Client: My target is an enoyl-CoA hydratase from Gordonia, and my binder is an antibody Fv.

Target: MITAAASALTGAASAQPTEAPRLSAYGDDIWTFGNHANCRGTIHVSAKTDPRQPGRVFVSYRPSAFTGDGPQWSRNPVCTTRAFANWTIPNVYHWSAPISAGPRGGKPVTQVLRTGGGLRAIGFATPAIPQKPVQYTLIVP

Starting design: VH: QVQLQESGPGLVKPSQTLSLTCSFSGFSLTSIWEAVGWIRQPSGKGLEWLAHIYFNGSARYNPSLKSRLTISKDTSKNQVSLKITSVTAADTAVYFCARLLVNQLSFSSWGQGTLVTVSS VL: DIQMTQSTSSLSASVGDRVTITCRASQSIDGELNWYQQKPGKAVKLLIYWANHLQSGVPSRFSGSGSGTDYTLTISSLQQEDFATYFCQQSENGLWTFGQGTKLEIK

This is the structural model for those sequences.
């Protein structure tokens, strides 16, 4: 009987992207400020790939709880920024998406980066100065 | 402290090639988040983007001028150069170089500009 | 090509006034809009990036707002040093275009 092997193959052949093995120069969390009241927090980055969808990186941004200062924050406890993804092969590209978060976090944002296959270095940052960005080195199928 | 300084010929005759150099300090063109660009301003007129170059030598050009423009860099000297071929009186302008922050899509720091006059 | 229009070429105001300068894009942009200040004989200065983010070292009397095609720069209480020409600039399609400029003059 090979019934258990068929079940394992079904699970392994899932259409879902899986977490990509990667080198992470600055960890997986962007530390950033946002648009008002010195609002600030972290954005957790993840990168997934799928060999059946080559040349693509499936990125997720999950903001933490954000905080801010003073009555401006109390009146409007929403911190907004943009997440940029940059890569340089074959040319310099960027992709951006808006991120919003408050004292209880915010809605995760996903995007598909069409990087092409092969070795890639991908940076993730916001417009803020200062910040702690994320940079991954990975092989894209 | 970020500083940029343009140098150029001041006067160029029509049909010649205009060469400009941007020397900068306070940053190096070594990060995927940075580029250096050129913007010009004819007297009494607005600003016109010409070109910019990224740390890896990849470049973008204003499509209306692309056939006449060449941008290049010397990373070890912290310099970026622009050449404009076949100049005419329409190329008379103040030429600025500026630091482009890729994660802001902004020209965050500018040089003082250098005037170039195209005259016979 | 995205065209940026600053419909007012010159604007007169007095110190202490609230001033609003407008900029219109020929098609919707996703907030990729910057504001710059230019004074004669001085380097151009970035004031606002991404429509509403204040650049470091820029006084808090400056603010930006807008979305889609319509964007504004506001100076809440005009100071003597604010008389200058103001340019908007967009970067949405990977090409960089500036508005024609709005000169802010003493009334």
């Amino acid at each position: 009987m090979i019934t258990a092997a068929a079940s394992a193959l079904t699970g392994a052949a899932s259409a879902q992207p899986t977490e990509a093995p990667r080198l992470s120069a600055y960890g997986d969390d962007i530390w950033t400020f946002g648009n008002h009241a010195n609002c600030r927090g972290t954005i957790h980055v993840s990168a997934k790939t799928d060999p059946r969808q080559p040349g693509r990186v499936f990125v997720s941004y999950r903001p933490s709880a954000f905080t801010g200062d003073g009555p401006q924050w109390s009146r409007n406890p929403v911190c907004t920024t943009r997440a940029f993804a940059n890569w340089t092969i074959p040319n310099v590209y960027h992709w951006s998406a808006p991120i919003s978060a408050g004292p209880r976090g915010g809605k995760p944002v996903t995007q598909v980066l069409r990087t092409g296959g092969g070795l890639r270095a991908i940076g993730f940052a916001t417009p803020a100065i200062p910040q702690k960005p994320v940079q991954y080195t990975l092989i894209v199928p | 402290q970020v500083q940029l300084q343009e140098s150029g010929p001041g006067l160029v005759k029509p049909s010649q090639t205009l060469s400009l150099t941007c020397s900068f300090s306070g940053f190096s063109l070594t990060s995927i988040w940075e580029a250096v660009g050129w913007i010009r301003q004819p007297s009494g007129k607005g600003l016109e983007w010409l070109a910019h170059i990224y740390f890896n030598g990849s470049a973008r050009y204003n499509p209306s001028l692309k056939s006449r423009l060449t941008i290049s860099k010397d990373t070890s000297k912290n310099q970026v150069s622009l050449k404009i071929t076949s100049v005419t009186a329409a190329d008379t302008a103040v030429y600025f170089c500026a630091r482009l922050l890729v994660n802001q899509l902004s020209f965050s720091s500018w040089g003082q500009g250098t005037l170039v006059t195209v005259s016979s | 090509d995205i065209q940026m229009t600053q419909s007012t070429s010159s604007l007169s105001a007095s110190v202490g006034d609230r001033v609003t300068i407008t900029c219109r894009a020929s098609q919707s942009i996703d907030g990729e809009l910057n504001w710059y200040q230019q004074k004669p004989g001085k380097a151009v200065k970035l004031l606002i990036y991404w429509a509403n983010h204040l650049q470091s070292g820029v006084p808090s009397r400056f603010s930006g707002s807008g979305s889609g095609t319509d964007y504004t720069l506001t100076i809440s209480s005009l100071q003597q040093e604010d008389f200058a020409t103001y340019f908007c600039q967009q970067s949405e399609n990977g090409l960089w275009t500036f508005g024609q400029g709005t000169k802010l003059e003493i009334k």

What is the site like?

Consultant: It spans strands carrying target R82, F84, N86, H94 and A121 to A125, and loops carrying T88, V92 and P127. Numbering is sequential along each chain, and I call binder residues heavy or light. Every structure and binding outcome here is computed rather than measured.

Client: Would heavy F55->Y / light E92->R be a gain or a loss for binding?

Consultant: A large predicted gain, and both changes carry forward. Heavy F55, in CDR-H2, grazes target T88, while tyrosine also brushes A121. Light 92 makes no steady contact either way. Heavy I32 settles against target A121, I122 and Q135, while it and heavy W33 lose contact with target N86. That repacking may explain the gain, but neither change can take sole credit.

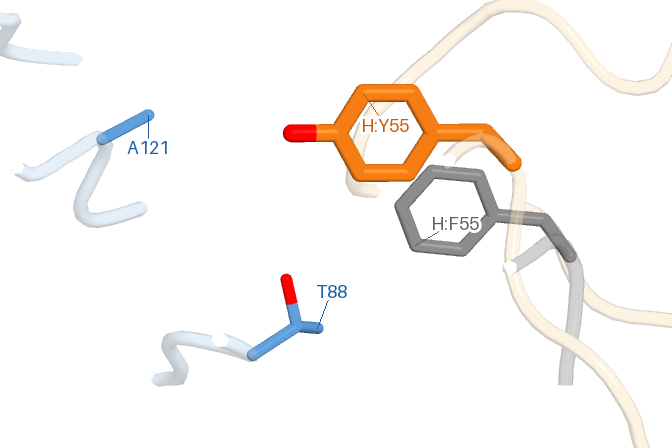
Heavy F55->Y, with the old side chain gray, the new one orange, and target T88 and A121 blue. Throughout, dashed lines are the polar contacts of just the one model drawn; the description keeps to bonds found in a majority of the models.

Client: How does heavy R60->F / heavy N103->Q / heavy L105->Q affect recognition?

Consultant: Predicted recognition suffers badly against the best design so far. Heavy R60 normally rests on target V92, heavy N103 touches target F84 and hydrogen-bonds to the T126 backbone, and heavy L105 covers target F84 and H94. The candidate has no reliable pose. Polar glutamine may suit those rings less than leucine does, but the three effects cannot be separated.

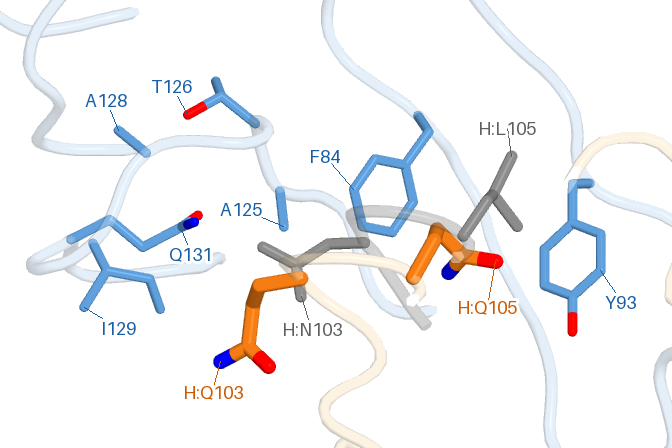
Heavy N103->Q / heavy L105->Q near target F84, A125 and T126.

Client: Is binding increased, decreased or unchanged with heavy S58->F / light E32->D?

Consultant: Sharply decreased, in the prediction. Heavy S58 hydrogen-bonds to the backbone of target T88, and light E32 to target H94. The new contacts are uncertain, but phenylalanine lacks the hydroxyl, and the shorter aspartate may not reach the histidine.

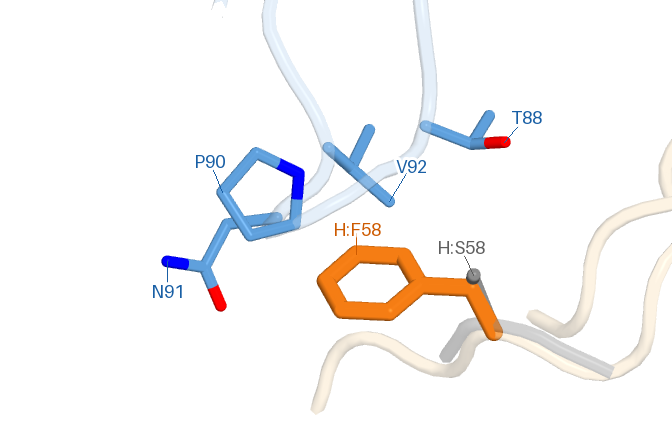
Heavy S58->F, overlaid on the earlier pose near target T88, P90, N91 and V92.

Client: Tell me if heavy I32->S compromises binding.

Consultant: Yes, predicted binding is severely compromised. This CDR-H1 isoleucine lies against target A121, I122 and Q135, and with serine the binder cannot be placed confidently. A small polar side chain probably cannot cover that largely nonpolar patch.

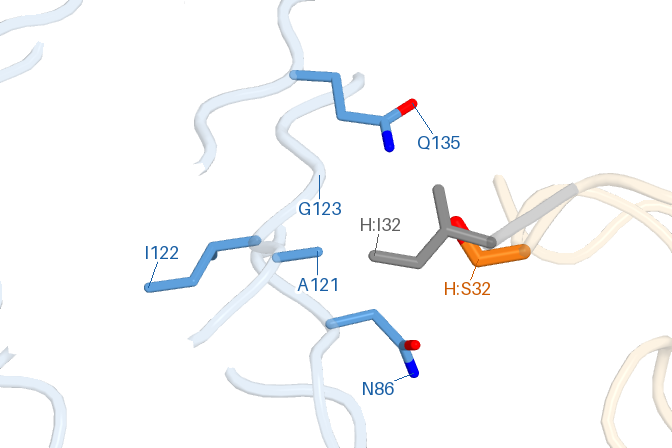
Heavy I32->S near target N86, A121, I122 and Q135.

Client: Would light Y49->W be a gain or a loss?

Consultant: A large predicted loss. This framework tyrosine sits against target P127. Tryptophan keeps that contact and adds target A128, while heavy I32 loses target A121. The larger ring may shift the binder, though the contacts hardly explain so large a drop.

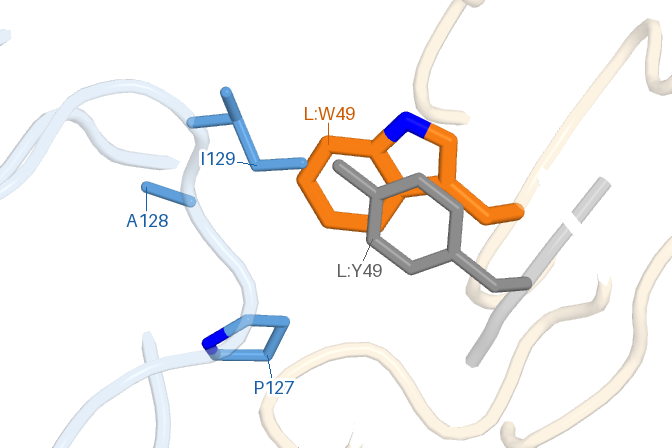
Light Y49->W beside target P127, A128 and I129.

Client: Help me understand what heavy Y55->R / heavy R60->K / heavy N103->V does to recognition.

Consultant: Modelled recognition suffers. Heavy 55 loses its faint contacts, while heavy K60 stays on target V92 and adds a hydrogen bond to its backbone. Heavy V103 still touches target F84 but cannot bond to T126. Elsewhere, heavy I32 leaves target A121 and I122, and heavy Q104 loses its bond to the target P127 backbone. These losses apparently outweigh the additions, which include light-chain contacts with target S96 and P127.

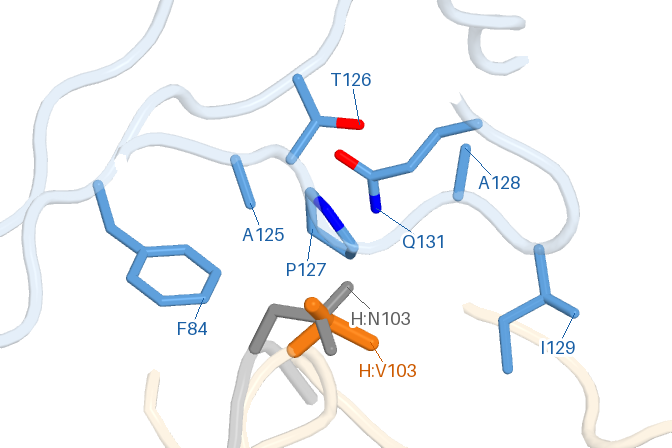
Heavy N103->V near target F84, T126 and P127.

Client: How would you classify the effect of heavy W33->F on binding?

Consultant: Predicted binding is increased, making this the best design so far. The smaller CDR-H1 ring gives up target F84 but keeps G123, F124, A125 and P133. Neighbouring heavy I32 regains its backbone hydrogen bond to target N86, suggesting that phenylalanine lets the loop sit more comfortably.

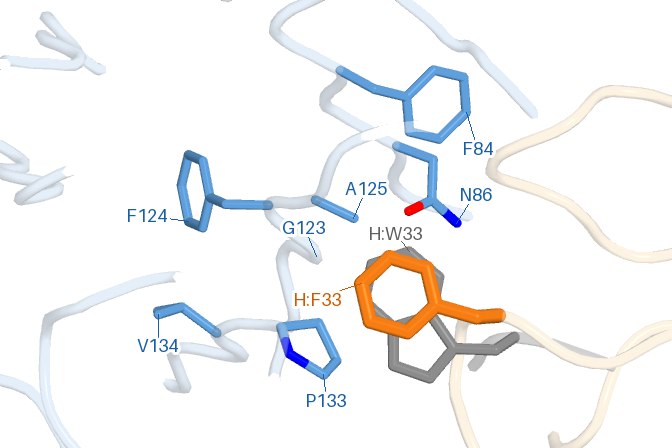
Heavy W33->F among target F84, N86, G123, F124, A125 and P133.

Client: Does light Y49->D compromise binding?

Consultant: Yes, heavily, according to the prediction. The tyrosine ring offers target P127 a broad nonpolar face, which a short, charged aspartate presumably cannot replace. No dependable pose emerges to check that.

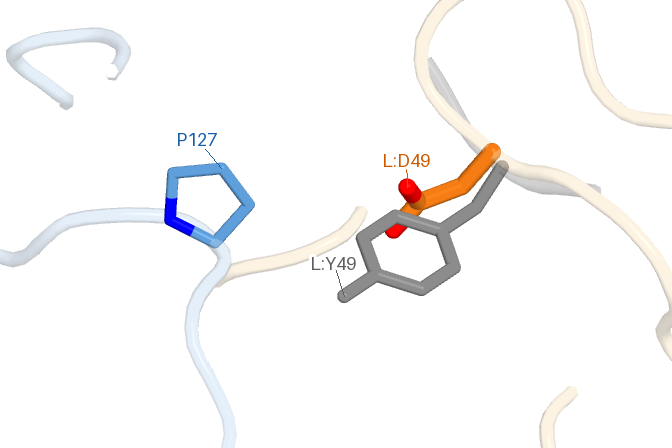
Light Y49->D, overlaid on the earlier pose beside target P127.

Client: Is heavy N56->F / light E32->L a gain or a loss?

Consultant: A large computed loss. Heavy N56 hydrogen-bonds to target T88, and light E32 to target H94. Neither replacement side chain can make such bonds, which is a plausible cause, although the pose is uncertain and either change could dominate.

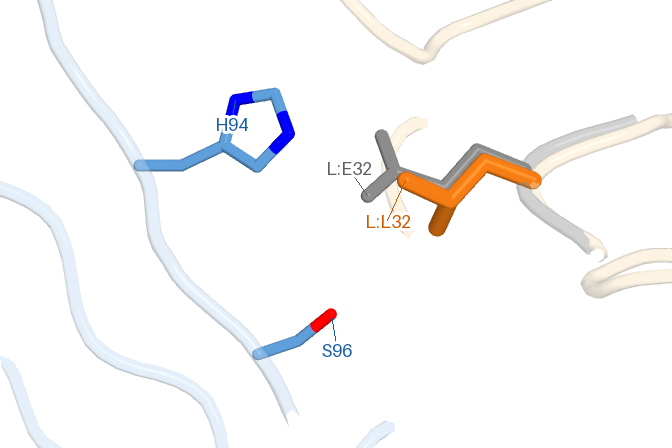
Light E32->L, overlaid on the earlier pose near target H94 and S96.

Client: What happens to recognition with heavy V102->I / heavy N103->Y / light R92->E?

Consultant: Predicted recognition looks essentially the same, so these changes are not kept. Heavy 102 touches target F84 and N86 either way. Heavy Y103 trades the bond to target T126 for packing against T126, P127 and Q131. Light 92 loses a glancing contact with target H94, and heavy S58 its bond to target T88. Gains and losses may cancel.

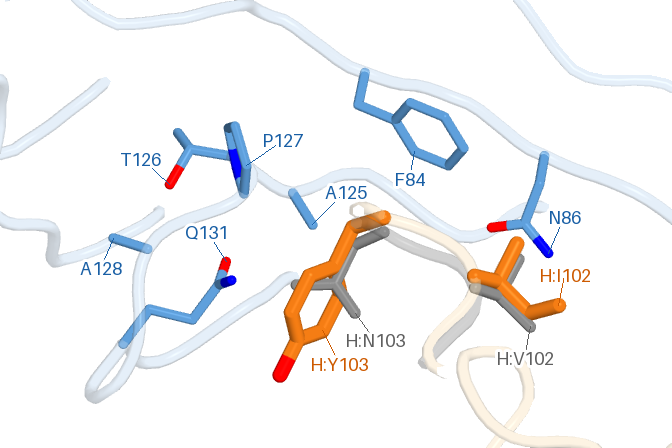
Heavy V102->I / heavy N103->Y near target F84, N86, T126, P127 and Q131.

Client: Does heavy S58->Y leave binding increased, decreased or unchanged?

Consultant: Greatly decreased, as modelled. Tyrosine still touches target T88 and reaches I89, but serine's hydrogen bond to the T88 backbone disappears. This spot seems to need a small hydrogen-bonding residue, which also fits the candidate with phenylalanine here.

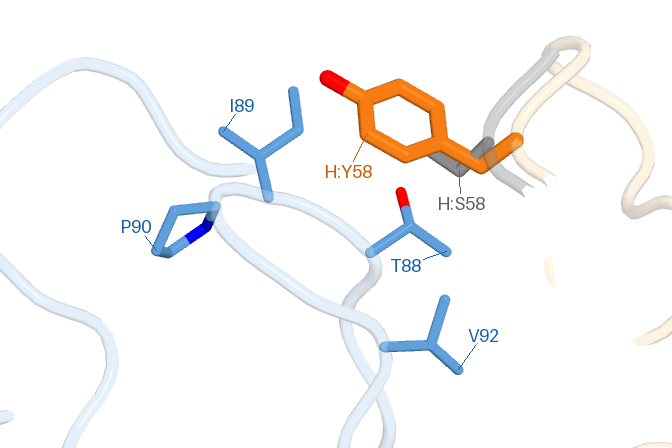
Heavy S58->Y beside target T88, I89, P90 and V92.

Client: Tell me whether heavy L101->V compromises binding.

Consultant: It doesn't; it strengthens predicted binding, and the change carries forward. Both side chains touch target I129 from CDR-H3, so the contacts don't explain the gain.

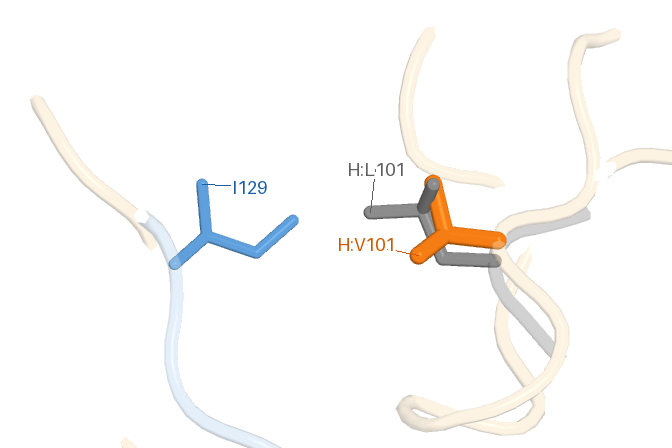
Heavy L101->V beside target I129.

Client: Would heavy N103->F / light G31->D / light W50->Y be a gain or a loss?

Consultant: A predicted gain, and all three are kept. Heavy F103 gives up the bond to target T126 but spreads from F84 and A125 onto T126, P127 and I129, a mostly nonpolar surface that should suit a ring. Light D31 brings a negative charge just within reach of target R82, where glycine has no steady contact. Light Y50 keeps target R82 and P127 but releases F84 and S96.

Light D30 and light E32 add hydrogen bonds to target R82 and S96 respectively, while heavy Q104 leaves target I129 and light Y49 leaves target P127. The credit belongs to the combination.

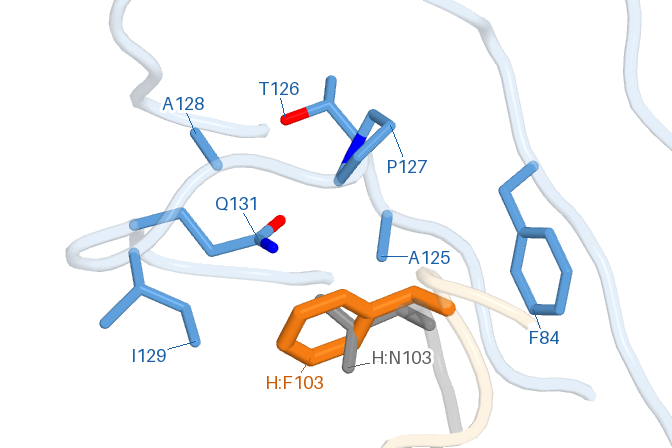
Heavy N103->F among target F84, A125, T126, P127 and I129.

Client: What is the effect of heavy L105->Y on recognition?

Consultant: Recognition is expected to suffer greatly. Leucine fits against target F84 and H94, and the tyrosine candidate has no trustworthy pose. Its larger, hydroxyl-bearing ring may not fit there.

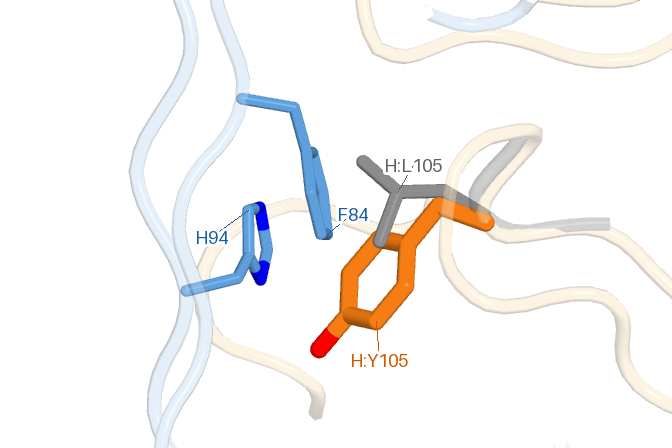
Heavy L105->Y, overlaid on the earlier pose beside target F84 and H94.

Client: Which design comes out best overall?

Consultant: The one carrying heavy W33->F / heavy F55->Y / heavy L101->V / heavy N103->F / light G31->D / light W50->Y / light E92->R. Its predicted binding is far better than the starting design's, and its interface is modelled with confidence.

Final design: VH: QVQLQESGPGLVKPSQTLSLTCSFSGFSLTSIFEAVGWIRQPSGKGLEWLAHIYYNGSARYNPSLKSRLTISKDTSKNQVSLKITSVTAADTAVYFCARLVVFQLSFSSWGQGTLVTVSS VL: DIQMTQSTSSLSASVGDRVTITCRASQSIDDELNWYQQKPGKAVKLLIYYANHLQSGVPSRFSGSGSGTDYTLTISSLQQEDFATYFCQQSRNGLWTFGQGTKLEIK

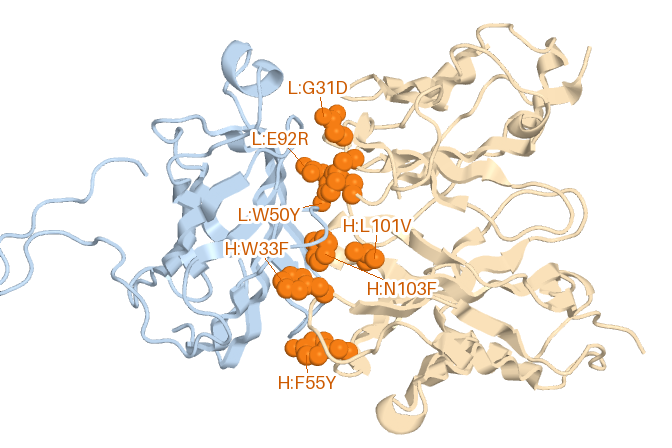
The final complex, with the target pale blue, the binder pale orange, and side chains that differ from the start as orange spheres.

Client: So what does this target want from a binder?

Consultant: The predictions favor a closely fitted nonpolar centre: heavy I32 and heavy F33 along target A121 to A125, heavy V102, F103 and L105 around target F84, and valine over leucine at heavy 101. Around it they favor polar partners: heavy N56 and S58 for target T88, heavy Q104 for the target P127 backbone, light D30 for a salt bridge with target R82, and light E32 for target H94 and S96. Several of these preferences rest only on contacts or grouped changes.

They disfavor serine at heavy 32, aromatic bulk at heavy 58 or 105, and tryptophan or aspartate in place of light Y49. Avoid enlarging a side chain merely to touch more of the target.